# Fitting a nanobody to a phosphatase-domain surface

The target is a PPM-type phosphatase domain-containing protein from Rhodomicrobium, possibly one domain of a longer chain. The binder is a nanobody, a single antibody domain that usually meets its target through three loops: CDR1, CDR2 and CDR3. Residues are numbered sequentially along each chain shown.

Target sequence: MQKRSPWTRYGDGHAADFEAAGTDYFVIVTDGYLNTRYRMPADRPVDRKTLIEDIDDEIEAIAAAKLARGETTQPMGRRAAQIVIDAGDAAS

Starting nanobody: QVQLVESGGGLVQAGGSLRLSCAASGRNFRVYTMAWFRQAPGKEREFVAAVDRDGSTEYADSVKGRFTISRDNAKNTVFLQMNSLKPEDTAVYYCAAGRNLWITREESEYDYWGQGTQVTVSS

Predicted structure:
């Protein structure tokens, strides 16, 4: 999997466009994933986009594994599926 | 997901120096907060020093000015340079790594631990 766009705020997380073998996917990293992957400070803001960018390689690996297992949701425009990376994915 | 192995411990005379190393395995070493803790016989484990992902450092009051923590992200290694050693520095020294975005002295906040290396300072 290869990231094709910057991370952008999407709902309760961030999303970017990814490509695998000529097919487009929408990858969503939830705030729940980040709060589990990192221990967040309670009393100051953090730049969540930068935190995701620091671990793009981990996100790519998780997204590829979820795709291979069919852990996707319905198509979204030109994107063949959405891939949601949430708190449960940070535990492994 | 991260394994830590300490080295560089040993016996040293008071006033001497030692340099501890901690080799880390696993992905993305550069994003972890790295710390040293120590435990003397019969005592609770205590914070010694930490360095965060941005290179900011923190030290226990008892070691300020004598100990220096540093990290080498290219080698996945954290170091503790210990100068002006005192008998009260005698302990098992542990390397720790955490997902915490800020430095904390609380050992429960660190996720991965090494097995420790013995430092003995004779008078």
């Amino acid at each position: 999997m290869q990231k094709r766009s910057p991370w952008t705020r999407y709902g309760d997380g961030h999303a970017a466009d990814f490509e695998a073998a000529g097919t487009d996917y929408f990858v969503i990293v939830t705030d729940g994933y980040l709060n589990t992957r990192y221990r967040m400070p309670a009393d100051r803001p953090v730049d969540r986009k930068t935190l995701i960018e620091d671990i793009d390689d981990e996100i790519e690996a998780i997204a590829a594994a979820k795709l291979a297992r069919g852990e996707t949701t319905q198509p979204m425009g030109r994107r063949a599926a959405q891939i949601v990376i949430d708190a449960g994915d940070a535990a492994s | 997901q991260v394994q830590l192995v300490e080295s560089g411990g040993g016996l040293v005379q008071a006033g001497g120096s030692l340099r501890l190393s901690c080799a880390a395995s696993g992905r993305n070493f550069r994003v972890y907060t790295m710390a040293w803790f120590r435990q003397a016989p019969g005592k609770e484990r205590e914070f010694v020093a930490a360095v965060d992902r941005d290179g900011s450092t923190e030290y226990a009051d008892s070691v300020k000015g004598r100990f220096t923590i540093s990290r080498d992200n290219a080698k996945n290694t954290v170091f503790l340079q210990m100068n002006s050693l005192k008998p009260e520095d005698t302990a098992v020294y542990y390397c720790a790594a955490g997902r915490n975005l800020w430095i904390t002295r609380e050992e429960s906040e660190y996720d991965y631990w090494g097995q420790g290396t013995q430092v003995t300072v004779s008078s």

How does the starting design sit on the target? The model gives no placement worth trusting, so its contacts cannot yet be described. Structures and rankings alike are computed by a predictive model; no laboratory assay stands behind them. Each trial is compared with the parent, the best-ranked design so far.

## 1. L101N

Leu101 lies in the binder's CDR3. The substitution L101N exchanges its greasy side chain for a polar one of similar size. With the parent's pose unresolved, nobody can say what Leu101 touches. Does a polar group serve better here?

The variant ranks lower, and the parent stays. Its own pose is no clearer, so contacts offer no explanation; the loss of a hydrophobic side chain is one possible reason.

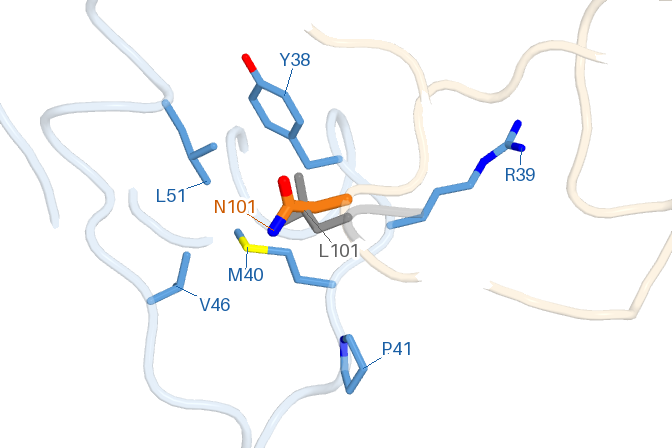
Close-up of L101N, with the old side chain in gray, the new one in orange and target residues Tyr38, Arg39, Met40, Pro41, Val46 and Leu51 in blue. These views use one predicted model apiece and draw its polar contacts as dashes; only those that persist from model to model count as bonds in the text.

## 2. L101Y

The same CDR3 position can instead take an aromatic ring with a polar tip. L101Y adds bulk while keeping much of the hydrophobic character. Leu101's contacts in the parent are still unknown. Is a larger, ring-shaped side chain welcome?

Tyr101 also ranks lower than the parent, which is kept. The placement remains unsettled, though the extra size may be a burden.

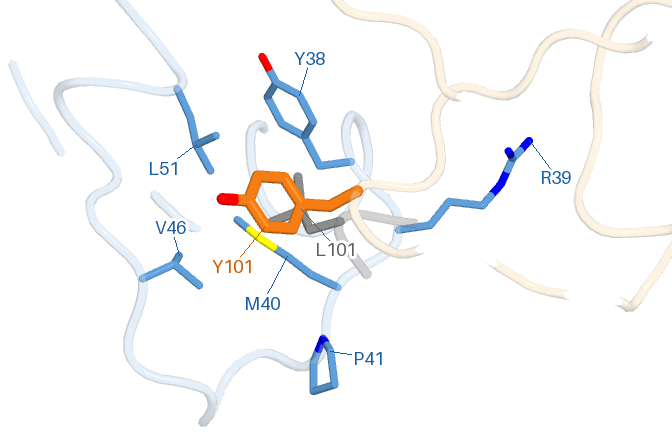
Close-up of L101Y beside target residues Tyr38, Arg39, Met40, Pro41, Val46 and Leu51.

## 3. R99Y

Two positions earlier in CDR3 sits Arg99, long and positively charged. R99Y replaces it with a neutral aromatic residue. The parent again shows no dependable contact for the arginine. Can the charge be given up for a ring?

Not to any advantage in this background: the variant ranks lower and is set aside. Neither pose is reliable, so the cause stays open.

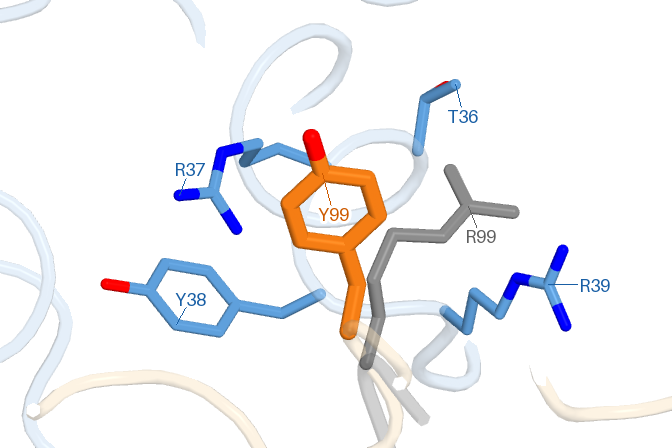
Close-up of R99Y, showing target residues Thr36, Arg37, Tyr38 and Arg39.

## 4. R30G, R53F and E109P

Three loops change together. R30G strips a charged side chain from CDR1, R53F puts an aromatic ring in place of a CDR2 arginine, and E109P swaps a CDR3 acid for rigid proline. None of the old residues has a contact that can be trusted. What happens when three charges go at once?

The parent holds its place, as the triple variant ranks lower. No clear interface appears. Losing three charged groups may hurt, but the trial cannot say which one matters.

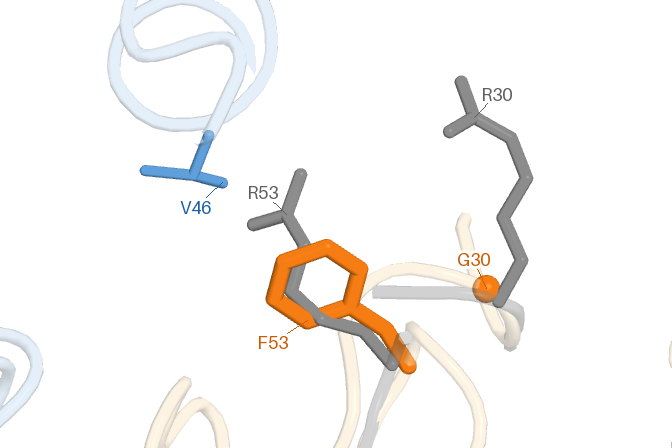
Close-up of R53F and R30G, the old binder laid onto the new pose, with target residue Val46.

## 5. R53N, N100G and L101F

Here R53N leaves CDR2 polar but uncharged, N100G removes a CDR3 side chain, and L101F sets a hydrophobic ring at position 101. The parent's contacts at all three positions are unknown. Would phenylalanine, free of tyrosine's polar tip, do better in this company?

This combination ranks lower too, and the parent remains. The pose is still unresolved, and with three substitutions made together, no single one can be blamed.

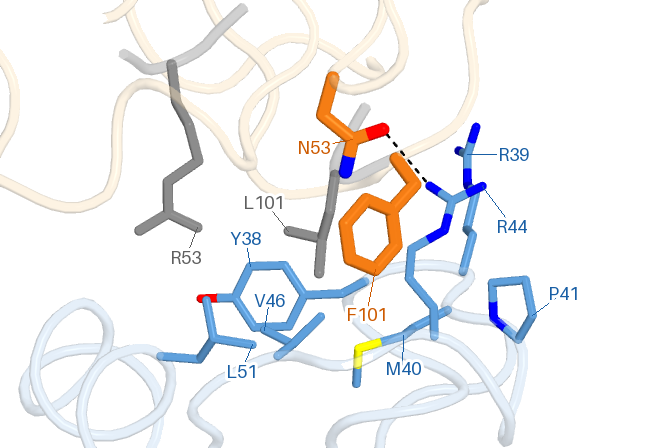
Close-up of L101F and R53N, with target residues Tyr38, Arg39, Met40, Pro41, Arg44, Val46 and Leu51.

## 6. R30K and L101I

R30K keeps the positive charge in CDR1 but changes the group that carries it. L101I keeps CDR3 position 101 aliphatic and merely moves the branch in the side chain. Neither old residue has a dependable contact. Can two such conservative substitutions matter?

They do: the pair ranks higher and becomes the new parent. A usable pose now appears, in which the binder's Ile101 packs against the target's Tyr38, Pro41 and Leu51, while Lys30 only grazes Asp54. A compact hydrophobic side chain plausibly suits those neighbors, but the gain belongs to the pair.

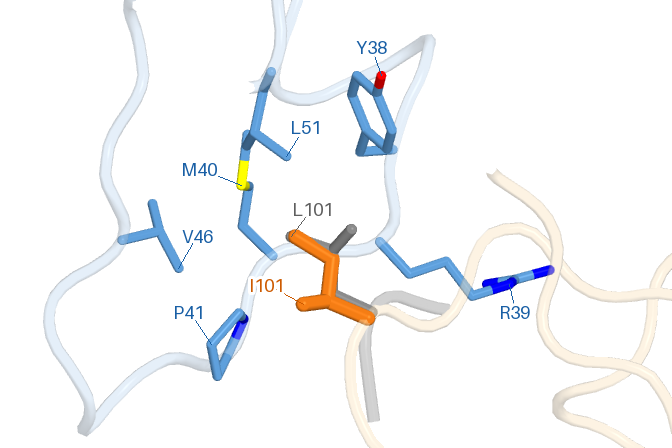
Close-up of L101I against target residues Tyr38, Arg39, Met40, Pro41, Val46 and Leu51.

## 7. R53D

In the new parent, the binder's Arg53, in CDR2, forms a salt bridge with the target's Asp54. R53D reverses the charge at that spot. How much could one reversal cost?

A great deal, by prediction: the variant ranks far lower, and the parent is unchanged. The confident pose disappears. An aspartate facing Asp54 would bring two negative charges together where opposite charges had met, which probably explains the fall.

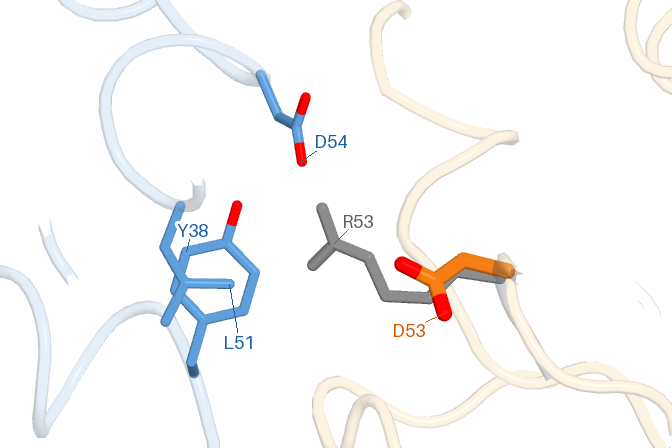
Close-up of R53D, the variant laid onto the earlier design's pose, with target residues Tyr38, Leu51 and Asp54.

## 8. N28D, Y32R and N100L

The parent's Asn28, in CDR1, packs on the target's Ile55 and Glu58 and hydrogen-bonds to Asp57 and Glu58. Tyr32, also in CDR1, lightly touches Arg37, and Asn100 in CDR3 packs on Arg39. N28D adds a negative charge, Y32R a positive one, and N100L a greasy side chain. Do these suit their neighbors?

The triple variant ranks lower, leaving the parent in place, and its contacts can no longer be read with confidence. Charge offers a likely reason: Asp28 would face acids and Arg32 would face an arginine. The separate shares remain unknown.

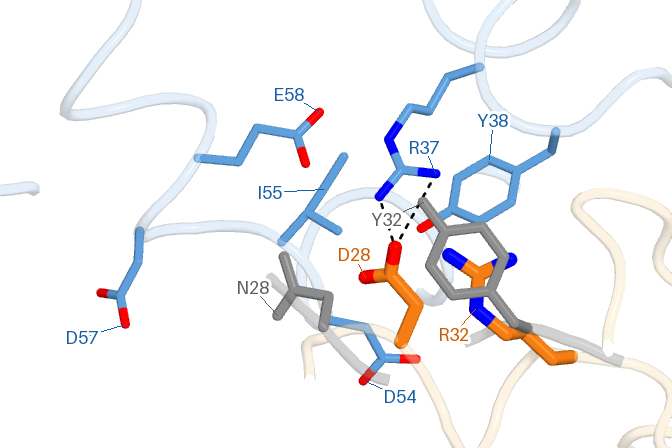
Close-up of N28D and Y32R, with target residues Arg37, Tyr38, Asp54, Ile55, Asp57 and Glu58.

## 9. E109D

Glu109 in CDR3 uses its backbone to hydrogen-bond to the target's Arg39. E109D retains the negative charge on a side chain one carbon shorter. Can so small a trim register?

It can. The variant ranks higher and takes over as the parent. Yet Asp109 shows the same backbone hydrogen bond to Arg39, so the listed contacts do not explain the improvement.

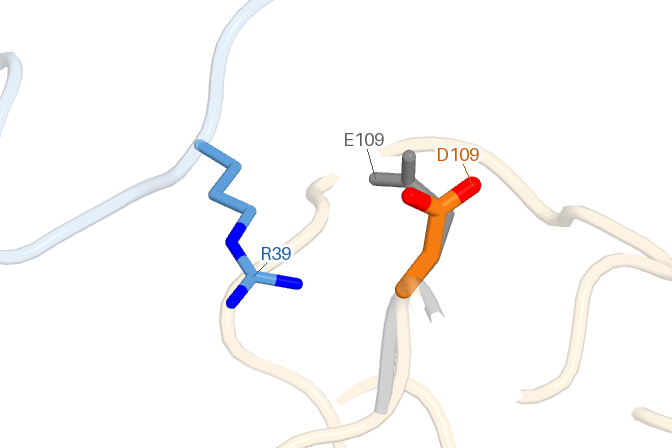
Close-up of E109D beside target residue Arg39.

## 10. V31L and D109E

Val31, in CDR1, packs on the target's Tyr38 and Asp54, while Asp109 holds its backbone hydrogen bond to Arg39. V31L lengthens the first side chain; D109E restores the glutamate of the previous parent. Is there room for the longer pair?

The result ranks far lower, so the parent stands. Its pose is not trustworthy. Restoring Glu109 alone would simply recreate the lower-ranked previous parent; Leu31's added size may contribute to the larger drop, though the two are not tested separately here.

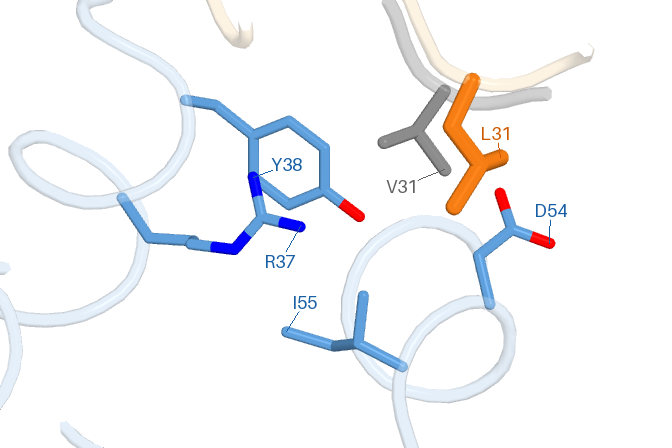
Close-up of V31L, with target residues Arg37, Tyr38, Asp54 and Ile55.

## 11. W102D

Trp102, in CDR3, packs on the target's Pro41. W102D trades this large aromatic surface for a small acid. Is that too much contact to give away?

The prediction says no: the variant ranks higher and becomes the parent. Asp102 still packs on Pro41 and gains a salt bridge with Arg44, despite lying near the like-charged Asp43. Ile101 loses its packing on Val46. The new pairing with Arg44 probably outweighs these costs.

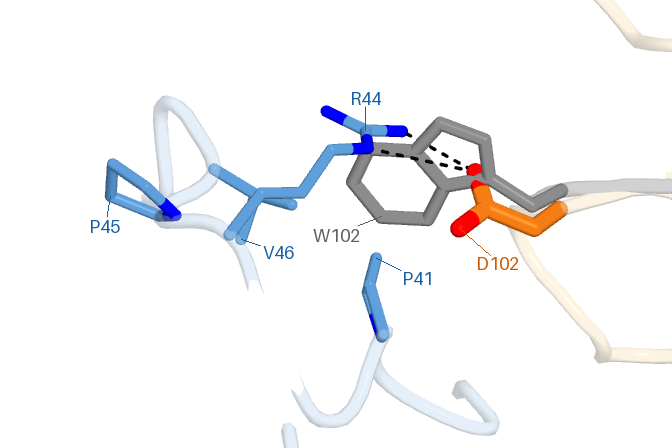
Close-up of W102D, with target residues Pro41, Arg44, Pro45 and Val46.

## 12. R99M and I103V

The parent's Arg99 is busy. Its side chain hydrogen-bonds to the backbone of the target's Thr36 and packs on Arg37 and Tyr38; its backbone pairs with that of Arg39, whose like charge lies close by. Ile103, also in CDR3, has no steady target contact. R99M removes the charge, and I103V trims the second side chain. Is relief from the charge clash enough?

Apparently not, since the pair ranks lower and the parent is retained. Met99 keeps packing only on Arg37, and Val103 still has no steady contact. The lost interactions at position 99 may outweigh the relief.

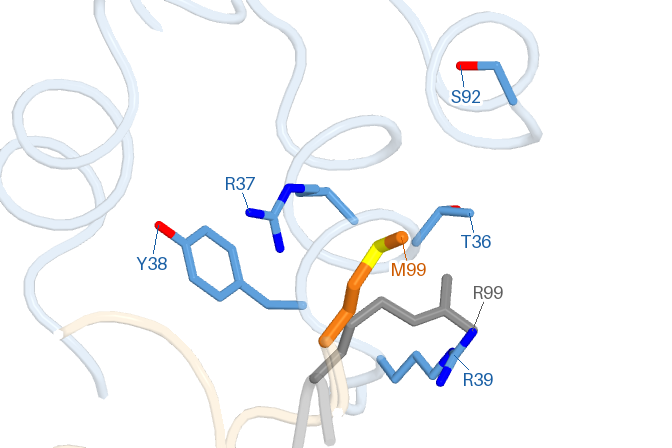
Close-up of R99M, with target residues Thr36, Arg37, Tyr38, Arg39 and Ser92.

## 13. R27N, R99M and I103V

The same two CDR3 substitutions return, now joined by R27N in CDR1. Arg27 makes only slight contact with the target's Asp57, Glu58 and Ala61; Arg99 and Ile103 begin as in the preceding trial. Could a change at the rim alter the verdict on the pair?

It does: the triple variant ranks higher and becomes the parent. Met99 now packs on Arg37, Tyr38 and Ile55. Asn100 gains a hydrogen bond to Arg39, and Asp109 adds packing and a salt bridge there. Asn27 merely brushes Asp57, and Val103 stays without steady contact. R27N is what separates this result from the last, but its own contacts do not show why.

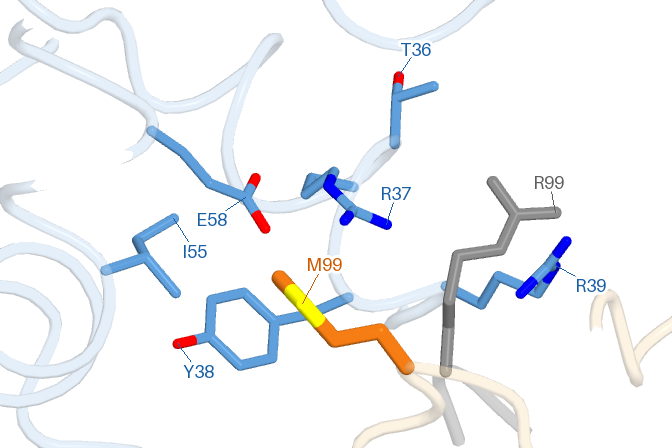
Close-up of R99M, with target residues Thr36, Arg37, Tyr38, Arg39, Ile55 and Glu58.

## 14. N28D, G98I and I101V

Asn28 now hydrogen-bonds to the target's Asp57. Gly98, in CDR3, lightly touches Arg39. Ile101 packs on Tyr38, Met40 and Leu51, and its backbone pairs with Tyr38's. N28D adds a negative charge, G98I adds bulk, and I101V shaves off a carbon. Will the interface tolerate all three?

The variant ranks far lower, and the parent stays. No reliable pose survives. Negative charge near Asp57 and reduced hydrophobic reach at 101 may both count, but their effects are not separated.

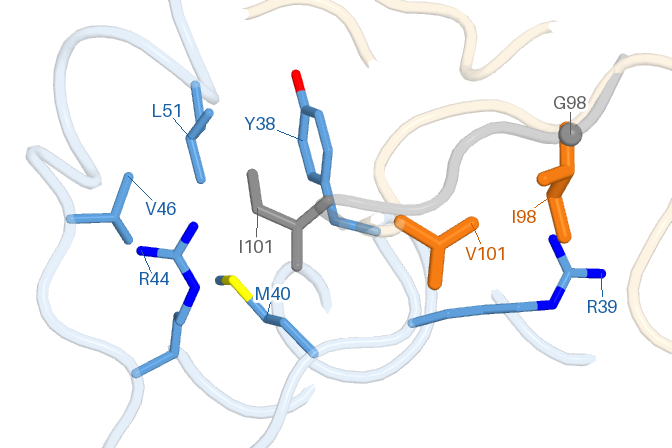
Close-up of I101V and G98I, the variant laid onto the earlier design's pose, with target residues Tyr38, Arg39, Met40, Arg44, Val46 and Leu51.

## 15. N100W

Asn100, in CDR3, hydrogen-bonds to the target's Arg39. N100W replaces this small polar side chain with a large aromatic one. Might broad packing compensate for the hydrogen bond?

Far from it: the variant ranks far lower than the parent, which remains. The modelled interface loses its definition. Trp100 is probably too bulky for the space Asn100 occupies.

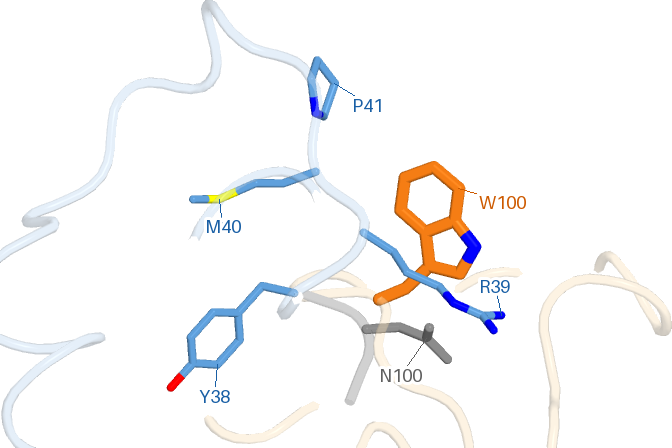
Close-up of N100W, with target residues Tyr38, Arg39, Met40 and Pro41.

## 16. N28V, I101V and D102P

Three contacts are at stake: Asn28's hydrogen bond to the target's Asp57, Ile101's packing on Tyr38, Met40 and Leu51, and Asp102's salt bridge with Arg44. N28V removes polarity, I101V shortens a hydrophobic side chain, and D102P removes a charge. Can the remaining contacts hold the pose?

The combination ranks far lower and leaves the parent unchanged, with no dependable placement. Valine cannot replace Asn28's side-chain polarity, nor proline Asp102's charge, so lost polar contacts are a plausible cause. The three contributions remain entangled.

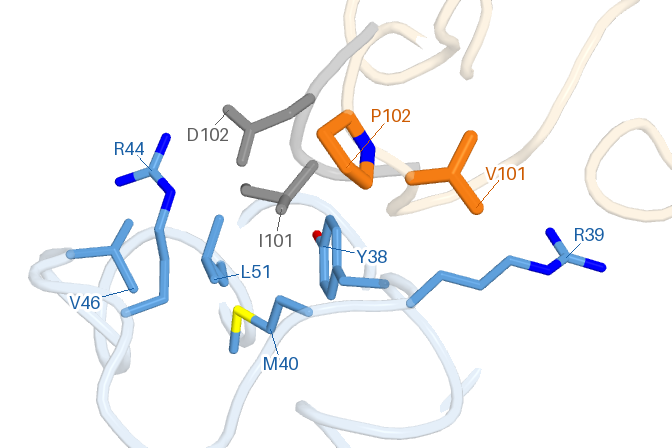
Close-up of I101V and D102P, the variant laid onto the earlier design's pose, with target residues Tyr38, Arg39, Met40, Arg44, Val46 and Leu51.

## The best design and what this target wants

The overall best is the design from trial 13. It ranks far higher than the start, and its predicted interface is moderately confident.

Best nanobody: QVQLVESGGGLVQAGGSLRLSCAASGNNFKVYTMAWFRQAPGKEREFVAAVDRDGSTEYADSVKGRFTISRDNAKNTVFLQMNSLKPEDTAVYYCAAGMNIDVTREESDYDYWGQGTQVTVSS

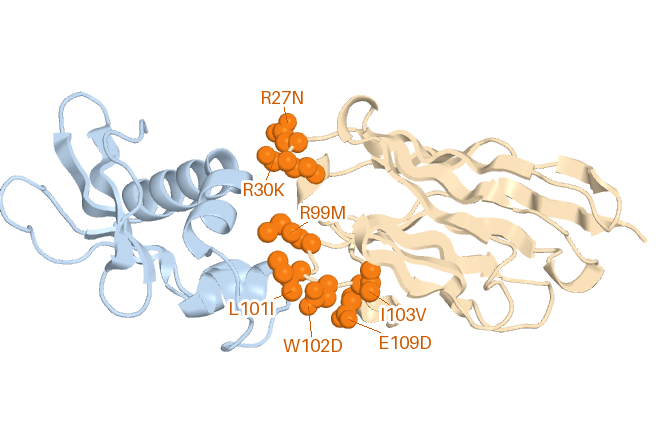
The whole final complex, with the target in pale blue, the binder in pale orange and side chains that differ from the start as orange spheres.

The predictions favor matching charges to two parts of the target. Near its acidic Asp54, the binder wants positive side chains: Arg53 and Lys30 both form salt bridges there in the best design. Reversing the charge at 53 is the clearest thing to avoid. Near the target's Arg39 and Arg44, acids fit: Asp109 and Asp111 pair with Arg39, and Asp102 with Arg44. Aspartate outranks glutamate at 109, while Asp111 is never varied.

Between these charges, position 101 favors isoleucine, packed on the target's Tyr38, Met40 and Leu51. Asparagine and tyrosine rank lower there when tested alone in the starting design; phenylalanine and valine appear only in lower-ranked combinations. Val31 adds packing on Asp54 and Ile55, and its replacement by leucine is doubtful rather than singly disproved.

Small polar side chains suit two more places. Asn100 hydrogen-bonds to Arg39, and tryptophan there is strongly disfavored. Asn28 hydrogen-bonds to Asp57; aspartate and valine at 28 occur only in losing groups, so caution is wiser than a firm rule. Met99 packs well in the best design, but its benefit depends on context: with I103V it ranks lower without R27N and higher with it. The broader lesson is to match charge, keep the central hydrophobic contact compact, and test coupled positions together.